# Side-chain recognition between an antibody Fv and a phosphopantetheine-binding protein

The target is a phosphopantetheine-binding protein from Ktedonobacter, possibly a single domain of it.

Target sequence: MAKDSGQATVSSRVYEILRPYAEGIALTPETHLSDDLNIDSIELVEVGVALEKEFSNKRFTITGLKSCPTVQDLVKLVEQTVAAEQVQSV

The binder is an antibody Fv with a heavy chain (HC) and a light chain (LC), each numbered sequentially.

Starting design: VH: EVKLQESGAELVKPGASVKLSCKASGYITTSAKMDWVKQRPGQGLEWIGNIKLGNGNTNYNEKFKNKATLTVDTSSSTAYMQLSSLTSDDSAVYYCARTQLILTDDSALLELFWGQGTSVTVSS VL: DIVMTQSQKFMSTSVGDRVSITCKASQNVDIFLSWYQQKPGKSPKPLIYWASTRYTGVPDRFTGSRSGTDFTLTISNVQSEDLADYFCEQIYSRPPTFGAGTKLELK

The site on the target is mostly helical. Its hydrophobic Ile42, Val45, Val49 and Ile62 lie among the acidic Glu23, Asp40, Glu43 and Glu46 and the basic Lys53 and Lys66. Each mutant is made from the best design so far and compared with it. All structures and binding outcomes described here come from computational prediction, not from measurement.

## 1. LC Arg94 to Ile

Changing LC Arg94 to Ile in CDR-L3 gives a predicted loss. The arginine forms a salt bridge with target Glu23, which a short, uncharged isoleucine cannot supply. The mutant has no reliable modelled pose, so the missing charge is an inferred cause.

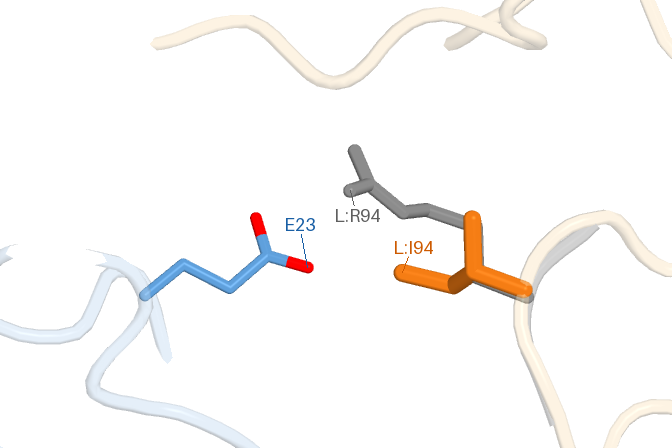
LC Arg94 to Ile is overlaid on the earlier pose near target Glu23, with the old side chain gray, the new one orange and the target blue. Here and below, any dashes link polar atoms that lie close in one sampled model; the discussion ignores those that don't recur across predictions.

## 2. HC Leu101 to Val

HC Leu101 to Val, in CDR-H3, is predicted to destabilize the complex. Leucine rests against target Ser41 and Val45. Valine is also hydrophobic but is shorter and branches closer to the backbone, so it may fall short of this surface, although its placement is uncertain.

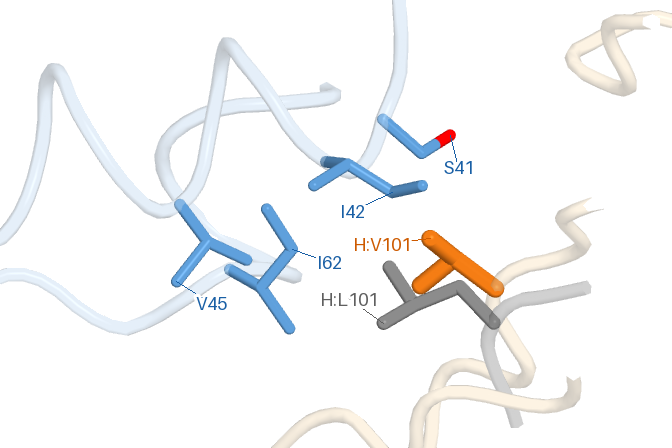
HC Leu101 to Val is overlaid on the earlier pose beside target Ser41, Ile42, Val45 and Ile62.

## 3. HC Leu110 to Gln and LC Tyr92 to Phe

Pairing HC Leu110 to Gln in CDR-H3 with LC Tyr92 to Phe in CDR-L3 brings a predicted loss. The leucine only grazes target Ile42, and the tyrosine has no persistent partner on the target. These sparse contacts do not explain the result, and the mutant cannot be placed with confidence.

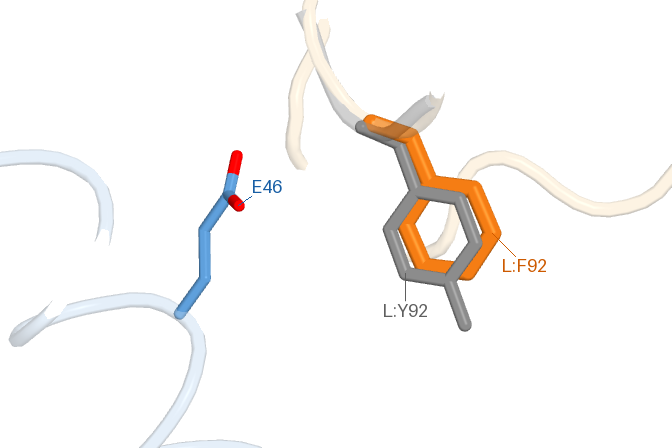
LC Tyr92 to Phe is superimposed on the earlier pose near target Glu46.

## 4. LC Phe32 to Met

For LC Phe32 to Met in CDR-L1, the outcome is a predicted loss, leaving the starting design as the best so far. The ring lies against target Glu46 and Val49. No dependable pose emerges with methionine, whose flexible chain probably covers this surface less well than a flat, rigid ring.

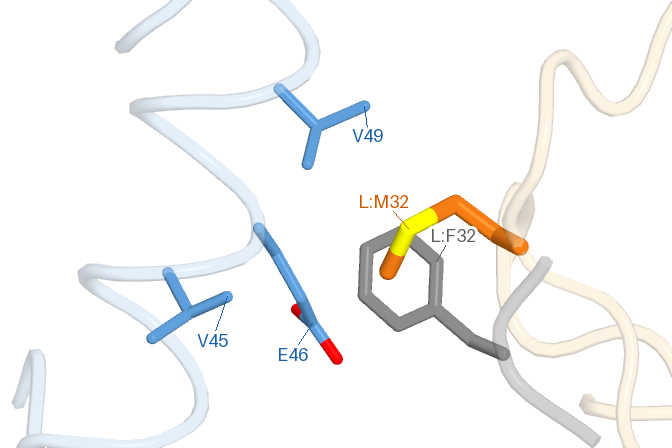
LC Phe32 to Met is shown with target Val45, Glu46 and Val49.

## 5. HC Ser31 to Asp

HC Ser31 to Asp, in CDR-H1, is predicted to stabilize the complex and is carried forward. Serine hardly reaches target Asp40 and Ser41, whereas aspartate hydrogen-bonds to both the backbone and side chain of Ser41. That residue lies near the start of a helix, where exposed backbone amides often welcome a carboxylate, which may explain the gain. Elsewhere, LC Arg94 gains a hydrogen bond to the backbone of target Asn38, while HC Lys52 stops packing against that residue.

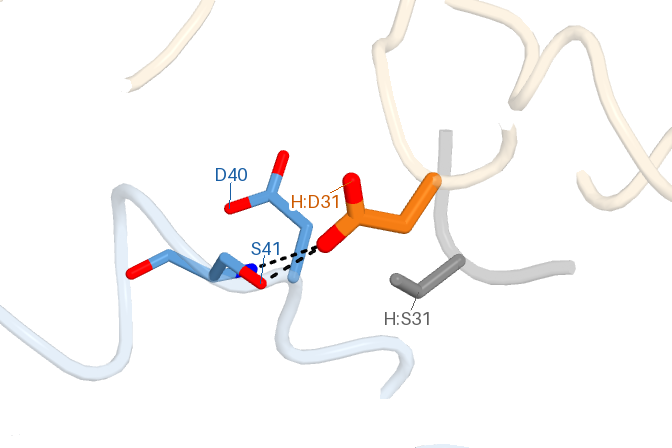
HC Ser31 to Asp appears beside target Asp40 and Ser41.

## 6. LC Phe32 to Ile and LC Arg94 to Lys

Together, LC Phe32 to Ile and LC Arg94 to Lys produce a large predicted loss. The ring covers target Glu46 and Val49, while the arginine now bridges target Glu23 and Glu43 and bonds to the Asn38 backbone. Lysine keeps the charge without the broad guanidinium group, and isoleucine has no aromatic face. Either could matter, and the new pose is unresolved.

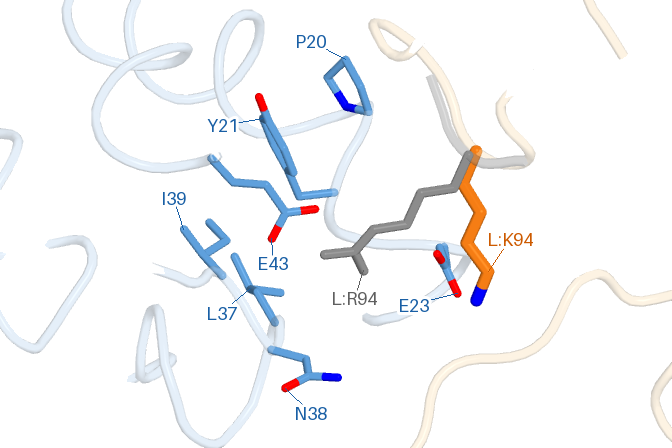
LC Arg94 to Lys is overlaid on the earlier pose among target residues including Tyr21, Glu23, Asn38 and Glu43.

## 7. HC Leu103 to Pro

HC Leu103 to Pro, in CDR-H3, leaves predicted binding essentially unchanged and is not kept. Leucine packs against target Ile62, whereas proline makes no lasting contact. The leucine's contribution therefore seems small, or is offset by proline's stiffening of the loop.

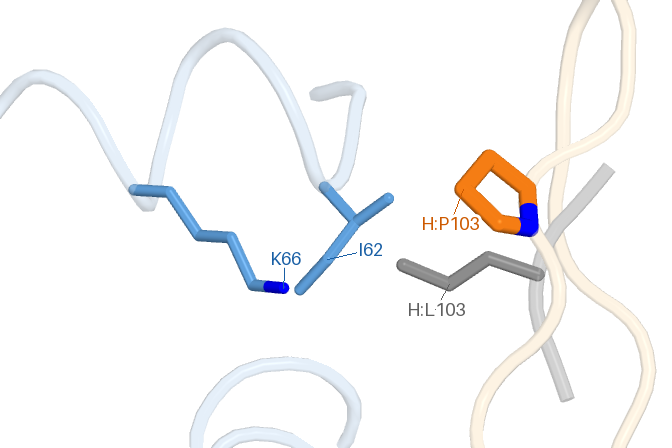
HC Leu103 to Pro is shown with target Ile62 and Lys66.

## 8. HC Asp31 to Ser and HC Lys33 to Tyr

The CDR-H1 mutations HC Asp31 to Ser and HC Lys33 to Tyr are predicted to destabilize the complex severely. The first removes the carboxylate that bonds to target Ser41. The second removes a lysine that forms salt bridges with target Asp40 and Glu43 and bonds to the Asn38 backbone. No trustworthy pose results, plausibly because the loop surrenders both polar anchors.

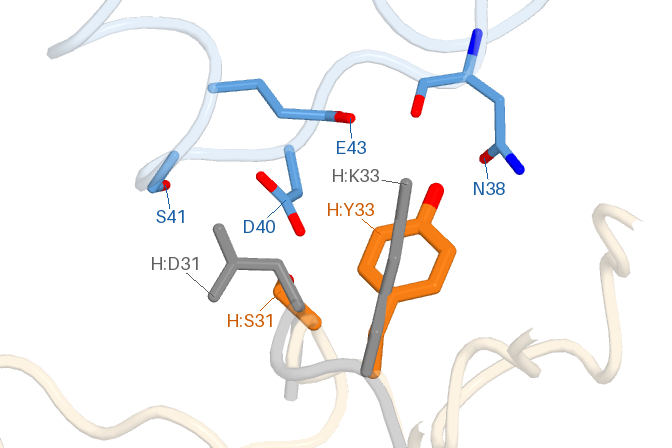
HC Asp31 to Ser and Lys33 to Tyr are overlaid on the earlier pose near target Asn38, Asp40, Ser41 and Glu43.

## 9. HC Leu110 to Phe

Mutating HC Leu110 to Phe causes a large predicted loss. In the best design so far, this leucine sits against target Ile42. Phenylalanine preserves hydrophobicity, so its bulk or shape is the likelier problem, though the mutant's pose is too uncertain to establish a clash.

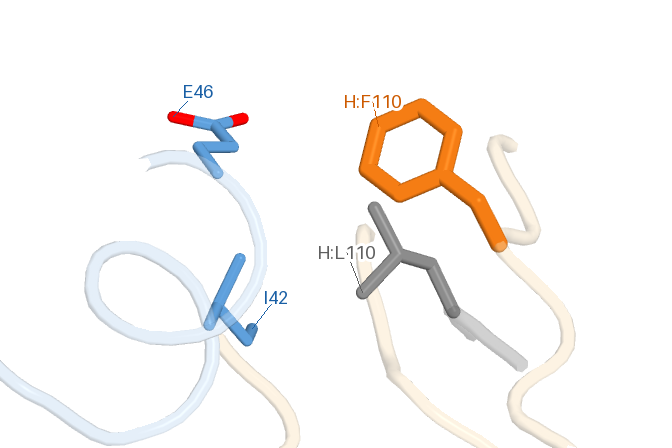
HC Leu110 to Phe appears with target Ile42 and Glu46.

## 10. LC Ser93 to Glu

LC Ser93 to Glu, in CDR-L3, yields a predicted gain and is retained. Neither side chain contacts the target consistently, so direct contacts offer no explanation. An influence on the loop that presents LC Arg94 is possible but unproven.

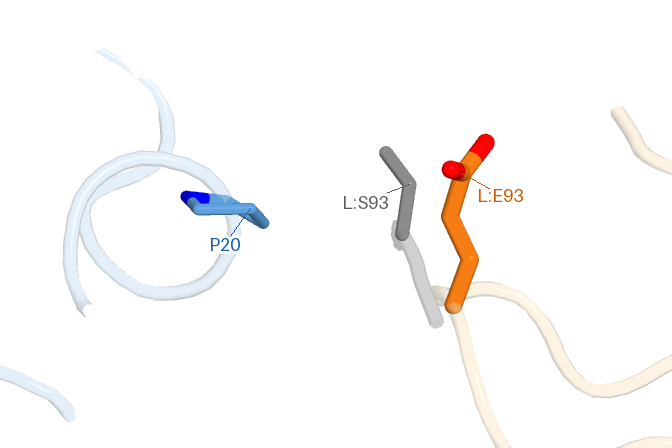
LC Ser93 to Glu is shown with target Pro20.

## 11. HC Thr99 to Tyr and LC Tyr92 to Asn

Combining HC Thr99 to Tyr in CDR-H3 with LC Tyr92 to Asn is predicted to stabilize the complex, and both are kept. The new tyrosine meets target Ile42 as threonine does, perhaps covering it more fully. At LC position 92, a faint contact with target Glu46 extends to Tyr21. LC Arg94 gains a hydrogen bond to the Tyr21 backbone, while LC Asp30 loses its packing against target Lys53. Neither mutation can be credited alone.

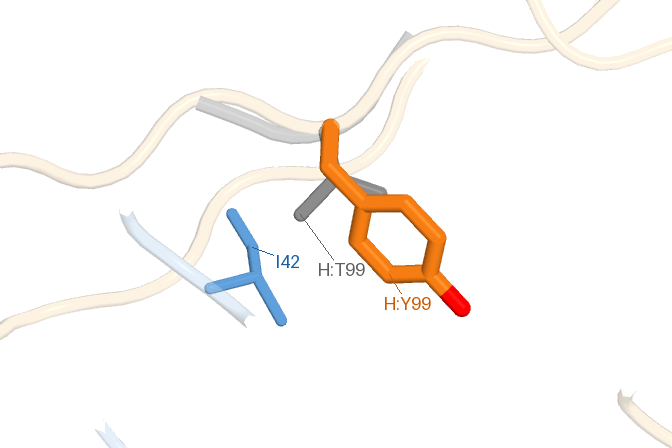
HC Thr99 to Tyr appears beside target Ile42.

## 12. LC Ile91 to Lys and LC Asn92 to Tyr

With LC Ile91 to Lys and LC Asn92 to Tyr, both in CDR-L3, the predicted loss is large. Isoleucine brushes target Ile42 and Glu46, while lysine only skims Glu46 and forms no salt bridge. LC position 92 keeps its marginal contacts with target Tyr21 and Glu46. Such small differences explain little, although an unpaired charge replacing a hydrophobic residue could be costly.

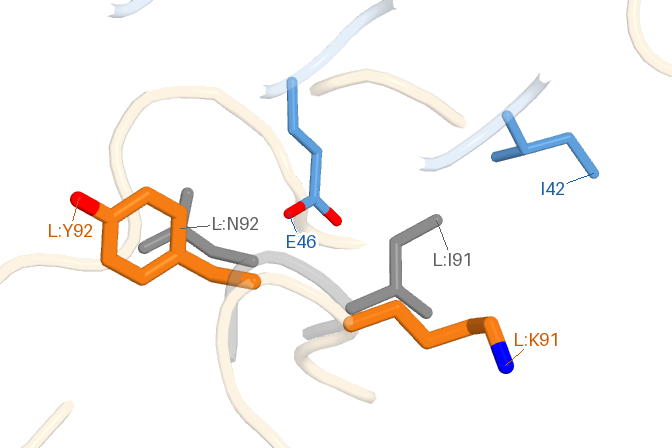
LC Ile91 to Lys and Asn92 to Tyr are shown with target Ile42 and Glu46.

## 13. LC Phe32 to Tyr and LC Ile91 to Phe

LC Phe32 to Tyr with LC Ile91 to Phe is predicted to destabilize the complex strongly. LC Phe32 now spans target Val45, Glu46 and Val49, with LC Ile91 at the edge of target Ile42 and Glu46. Both mutations add bulk near the same helix and may crowd it, but no firm pose is available to confirm this.

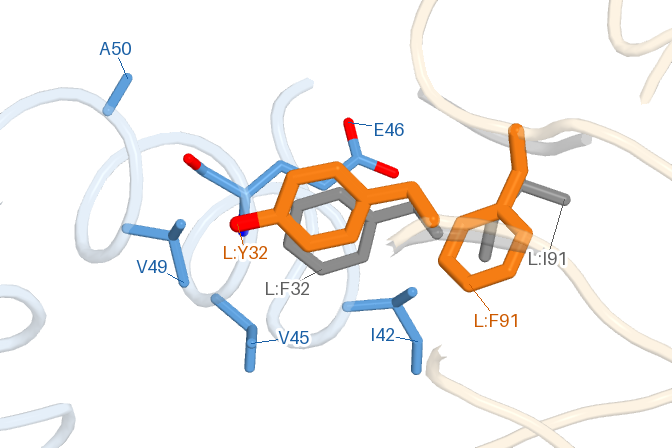
LC Phe32 to Tyr and Ile91 to Phe are overlaid on the earlier pose near target Ile42, Val45, Glu46 and Val49.

## 14. HC Thr58 to Gln and LC Phe32 to Ile

The mutant carrying HC Thr58 to Gln in CDR-H2 and LC Phe32 to Ile shows a large predicted loss. Threonine makes only glancing contact with target Asn38, whereas the ring covers target Val45, Glu46 and Val49. The new geometry is uncertain. Mutant 4 makes removal of the ring the likelier cause, without clearing the glutamine.

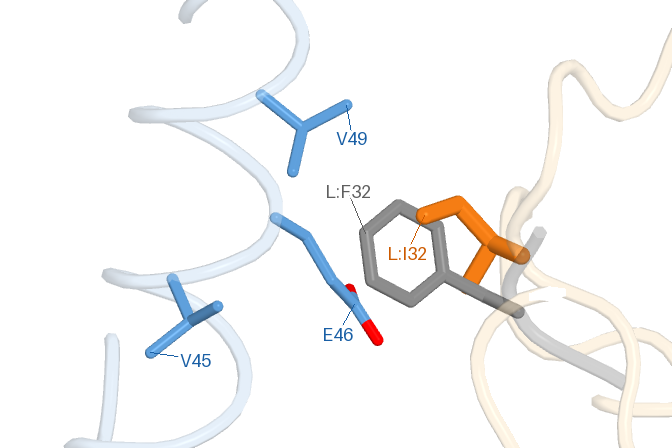
LC Phe32 to Ile appears with target Val45, Glu46 and Val49.

## 15. HC Asn57 to Phe and LC Ile91 to Arg

HC Asn57 to Phe in CDR-H2, joined by LC Ile91 to Arg, gives a large predicted loss. HC position 57 stays at the fringe of target Asp35 and Asn38, while the arginine grazes target Glu46 without pairing with it and no longer touches Ile42.

Elsewhere, HC Asn59 loses its hydrogen bond to target Asn38, LC Arg94 its bond to the target Tyr21 backbone, and LC Phe32 its contact with target Val45. New packing against target Glu23, Ser41 and Val49 apparently fails to compensate. As in mutant 12, a positive charge at LC position 91 is a suspect.

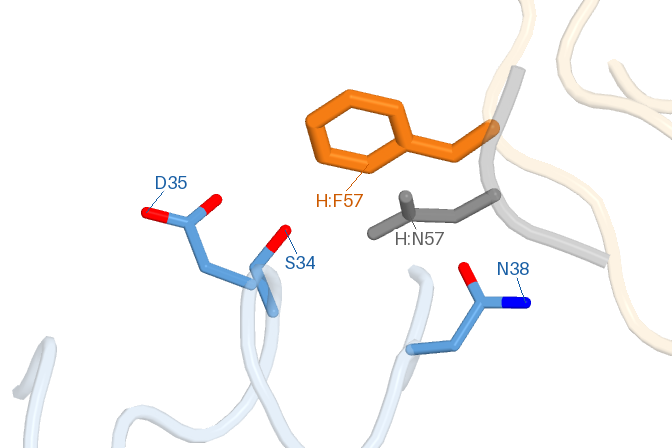
HC Asn57 to Phe is shown with target Ser34, Asp35 and Asn38.

## 16. HC Tyr99 to Ile and LC Phe32 to Ala

Introducing HC Tyr99 to Ile and LC Phe32 to Ala is predicted to destabilize the complex greatly. One ring lies on target Ile42 and the other on target Val45, Glu46 and Val49. Removing both probably strips much of the packing from this helix, and the mutant finds no convincing pose.

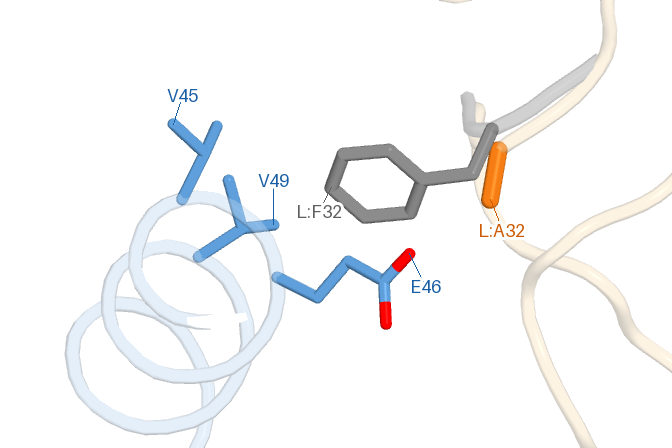
LC Phe32 to Ala is superimposed on the earlier pose beside target Val45, Glu46 and Val49.

## 17. HC Lys33 to Gln

HC Lys33 to Gln results in a predicted loss. Glutamine still rests on target Asp40 but forfeits the salt bridges to Asp40 and Glu43 and the contacts with Asn38. LC Arg94 also loses its bond to the target Tyr21 backbone. HC Asn50 and Asn59 gain hydrogen bonds to target Asp40 and the Asn38 backbone, respectively, and HC Asp31 pairs with target Lys66. These seem insufficient to replace a positive charge at the acidic patch.

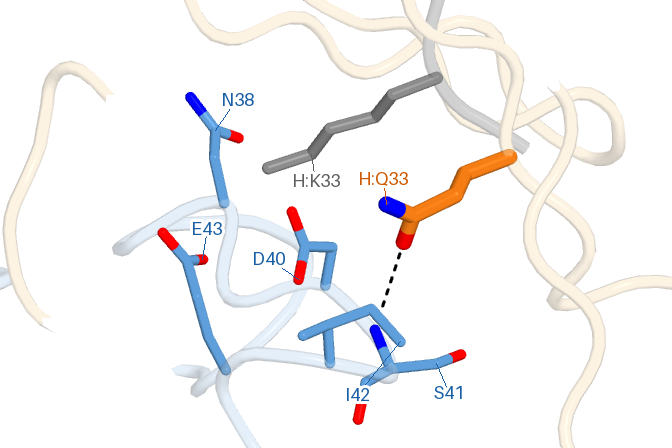
HC Lys33 to Gln appears among target residues including Asn38, Asp40 and Glu43.

## 18. HC Leu103 to Tyr and HC Glu111 to Leu

In CDR-H3, HC Leu103 to Tyr and HC Glu111 to Leu bring a predicted gain, and both are kept. Tyrosine preserves the contact with target Ile62 and extends it to Lys66, while neither residue at HC position 111 steadily touches the target. HC Asp31 gains a salt bridge to target Lys66 and HC Asp105 a hydrogen bond to target Thr63, though HC Asn59 loses packing against target Asn38. The ring's reach is a plausible cause, but the mutations are not tested separately.

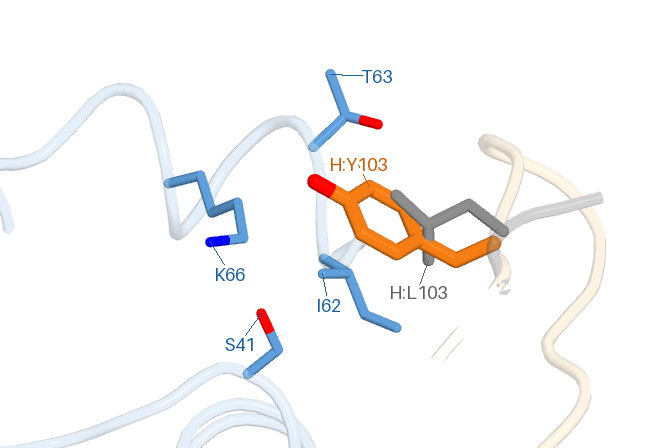
HC Leu103 to Tyr is shown with target Ser41, Ile62, Thr63 and Lys66.

## What the target wants from a binder

Mutant 18 is the best design overall, with a large predicted gain over the start. Its new residues are HC Asp31, Tyr99, Tyr103 and Leu111, and LC Asn92 and Glu93.

Final design: VH: EVKLQESGAELVKPGASVKLSCKASGYITTDAKMDWVKQRPGQGLEWIGNIKLGNGNTNYNEKFKNKATLTVDTSSSTAYMQLSSLTSDDSAVYYCARYQLIYTDDSALLLLFWGQGTSVTVSS VL: DIVMTQSQKFMSTSVGDRVSITCKASQNVDIFLSWYQQKPGKSPKPLIYWASTRYTGVPDRFTGSRSGTDFTLTISNVQSEDLADYFCEQINERPPTFGAGTKLELK

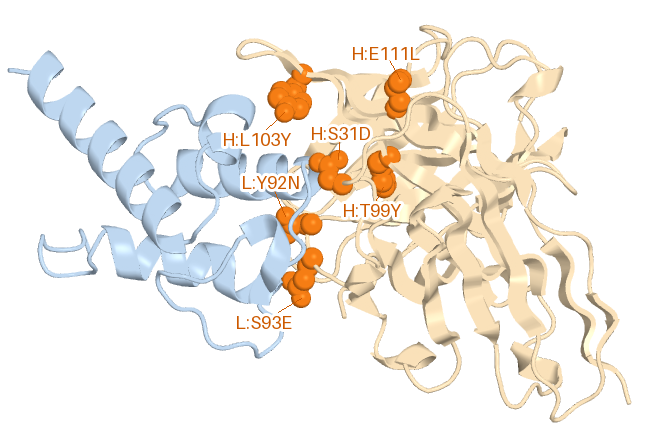
The final complex shows the target in pale blue, the binder in pale orange and the side chains that differ from the start as orange spheres.

The predictions favor closely fitted hydrophobic cover for target Ile42, Val45 and Val49. HC Tyr99, Leu101 and Leu110 gather around the first, LC Trp50 meets the second, and LC Phe32 spans the second and third. Shape appears to count, since HC Leu101 to Val, HC Leu110 to Phe and LC Phe32 to Met each bring a predicted loss. HC position 103 is more tolerant, with tyrosine reaching target Ile62 and Lys66.

Around this core, the predictions favor complementary charges: HC Lys33 for target Asp40 and Glu43, and LC Arg94 for target Glu23, Glu43 and nearby backbone groups. Aspartate is preferred to serine at HC position 31, where it first bonds to target Ser41 and, in the final complex, pairs with Lys66. LC Glu93 is also favored, for reasons the contacts leave open.

The changes to avoid are those that neutralize HC Lys33 or LC Arg94, replace LC Phe32, or resize HC Leu101 or Leu110. Basic or bulky residues at LC position 91 also accompany large predicted losses, although each is tested only alongside another mutation.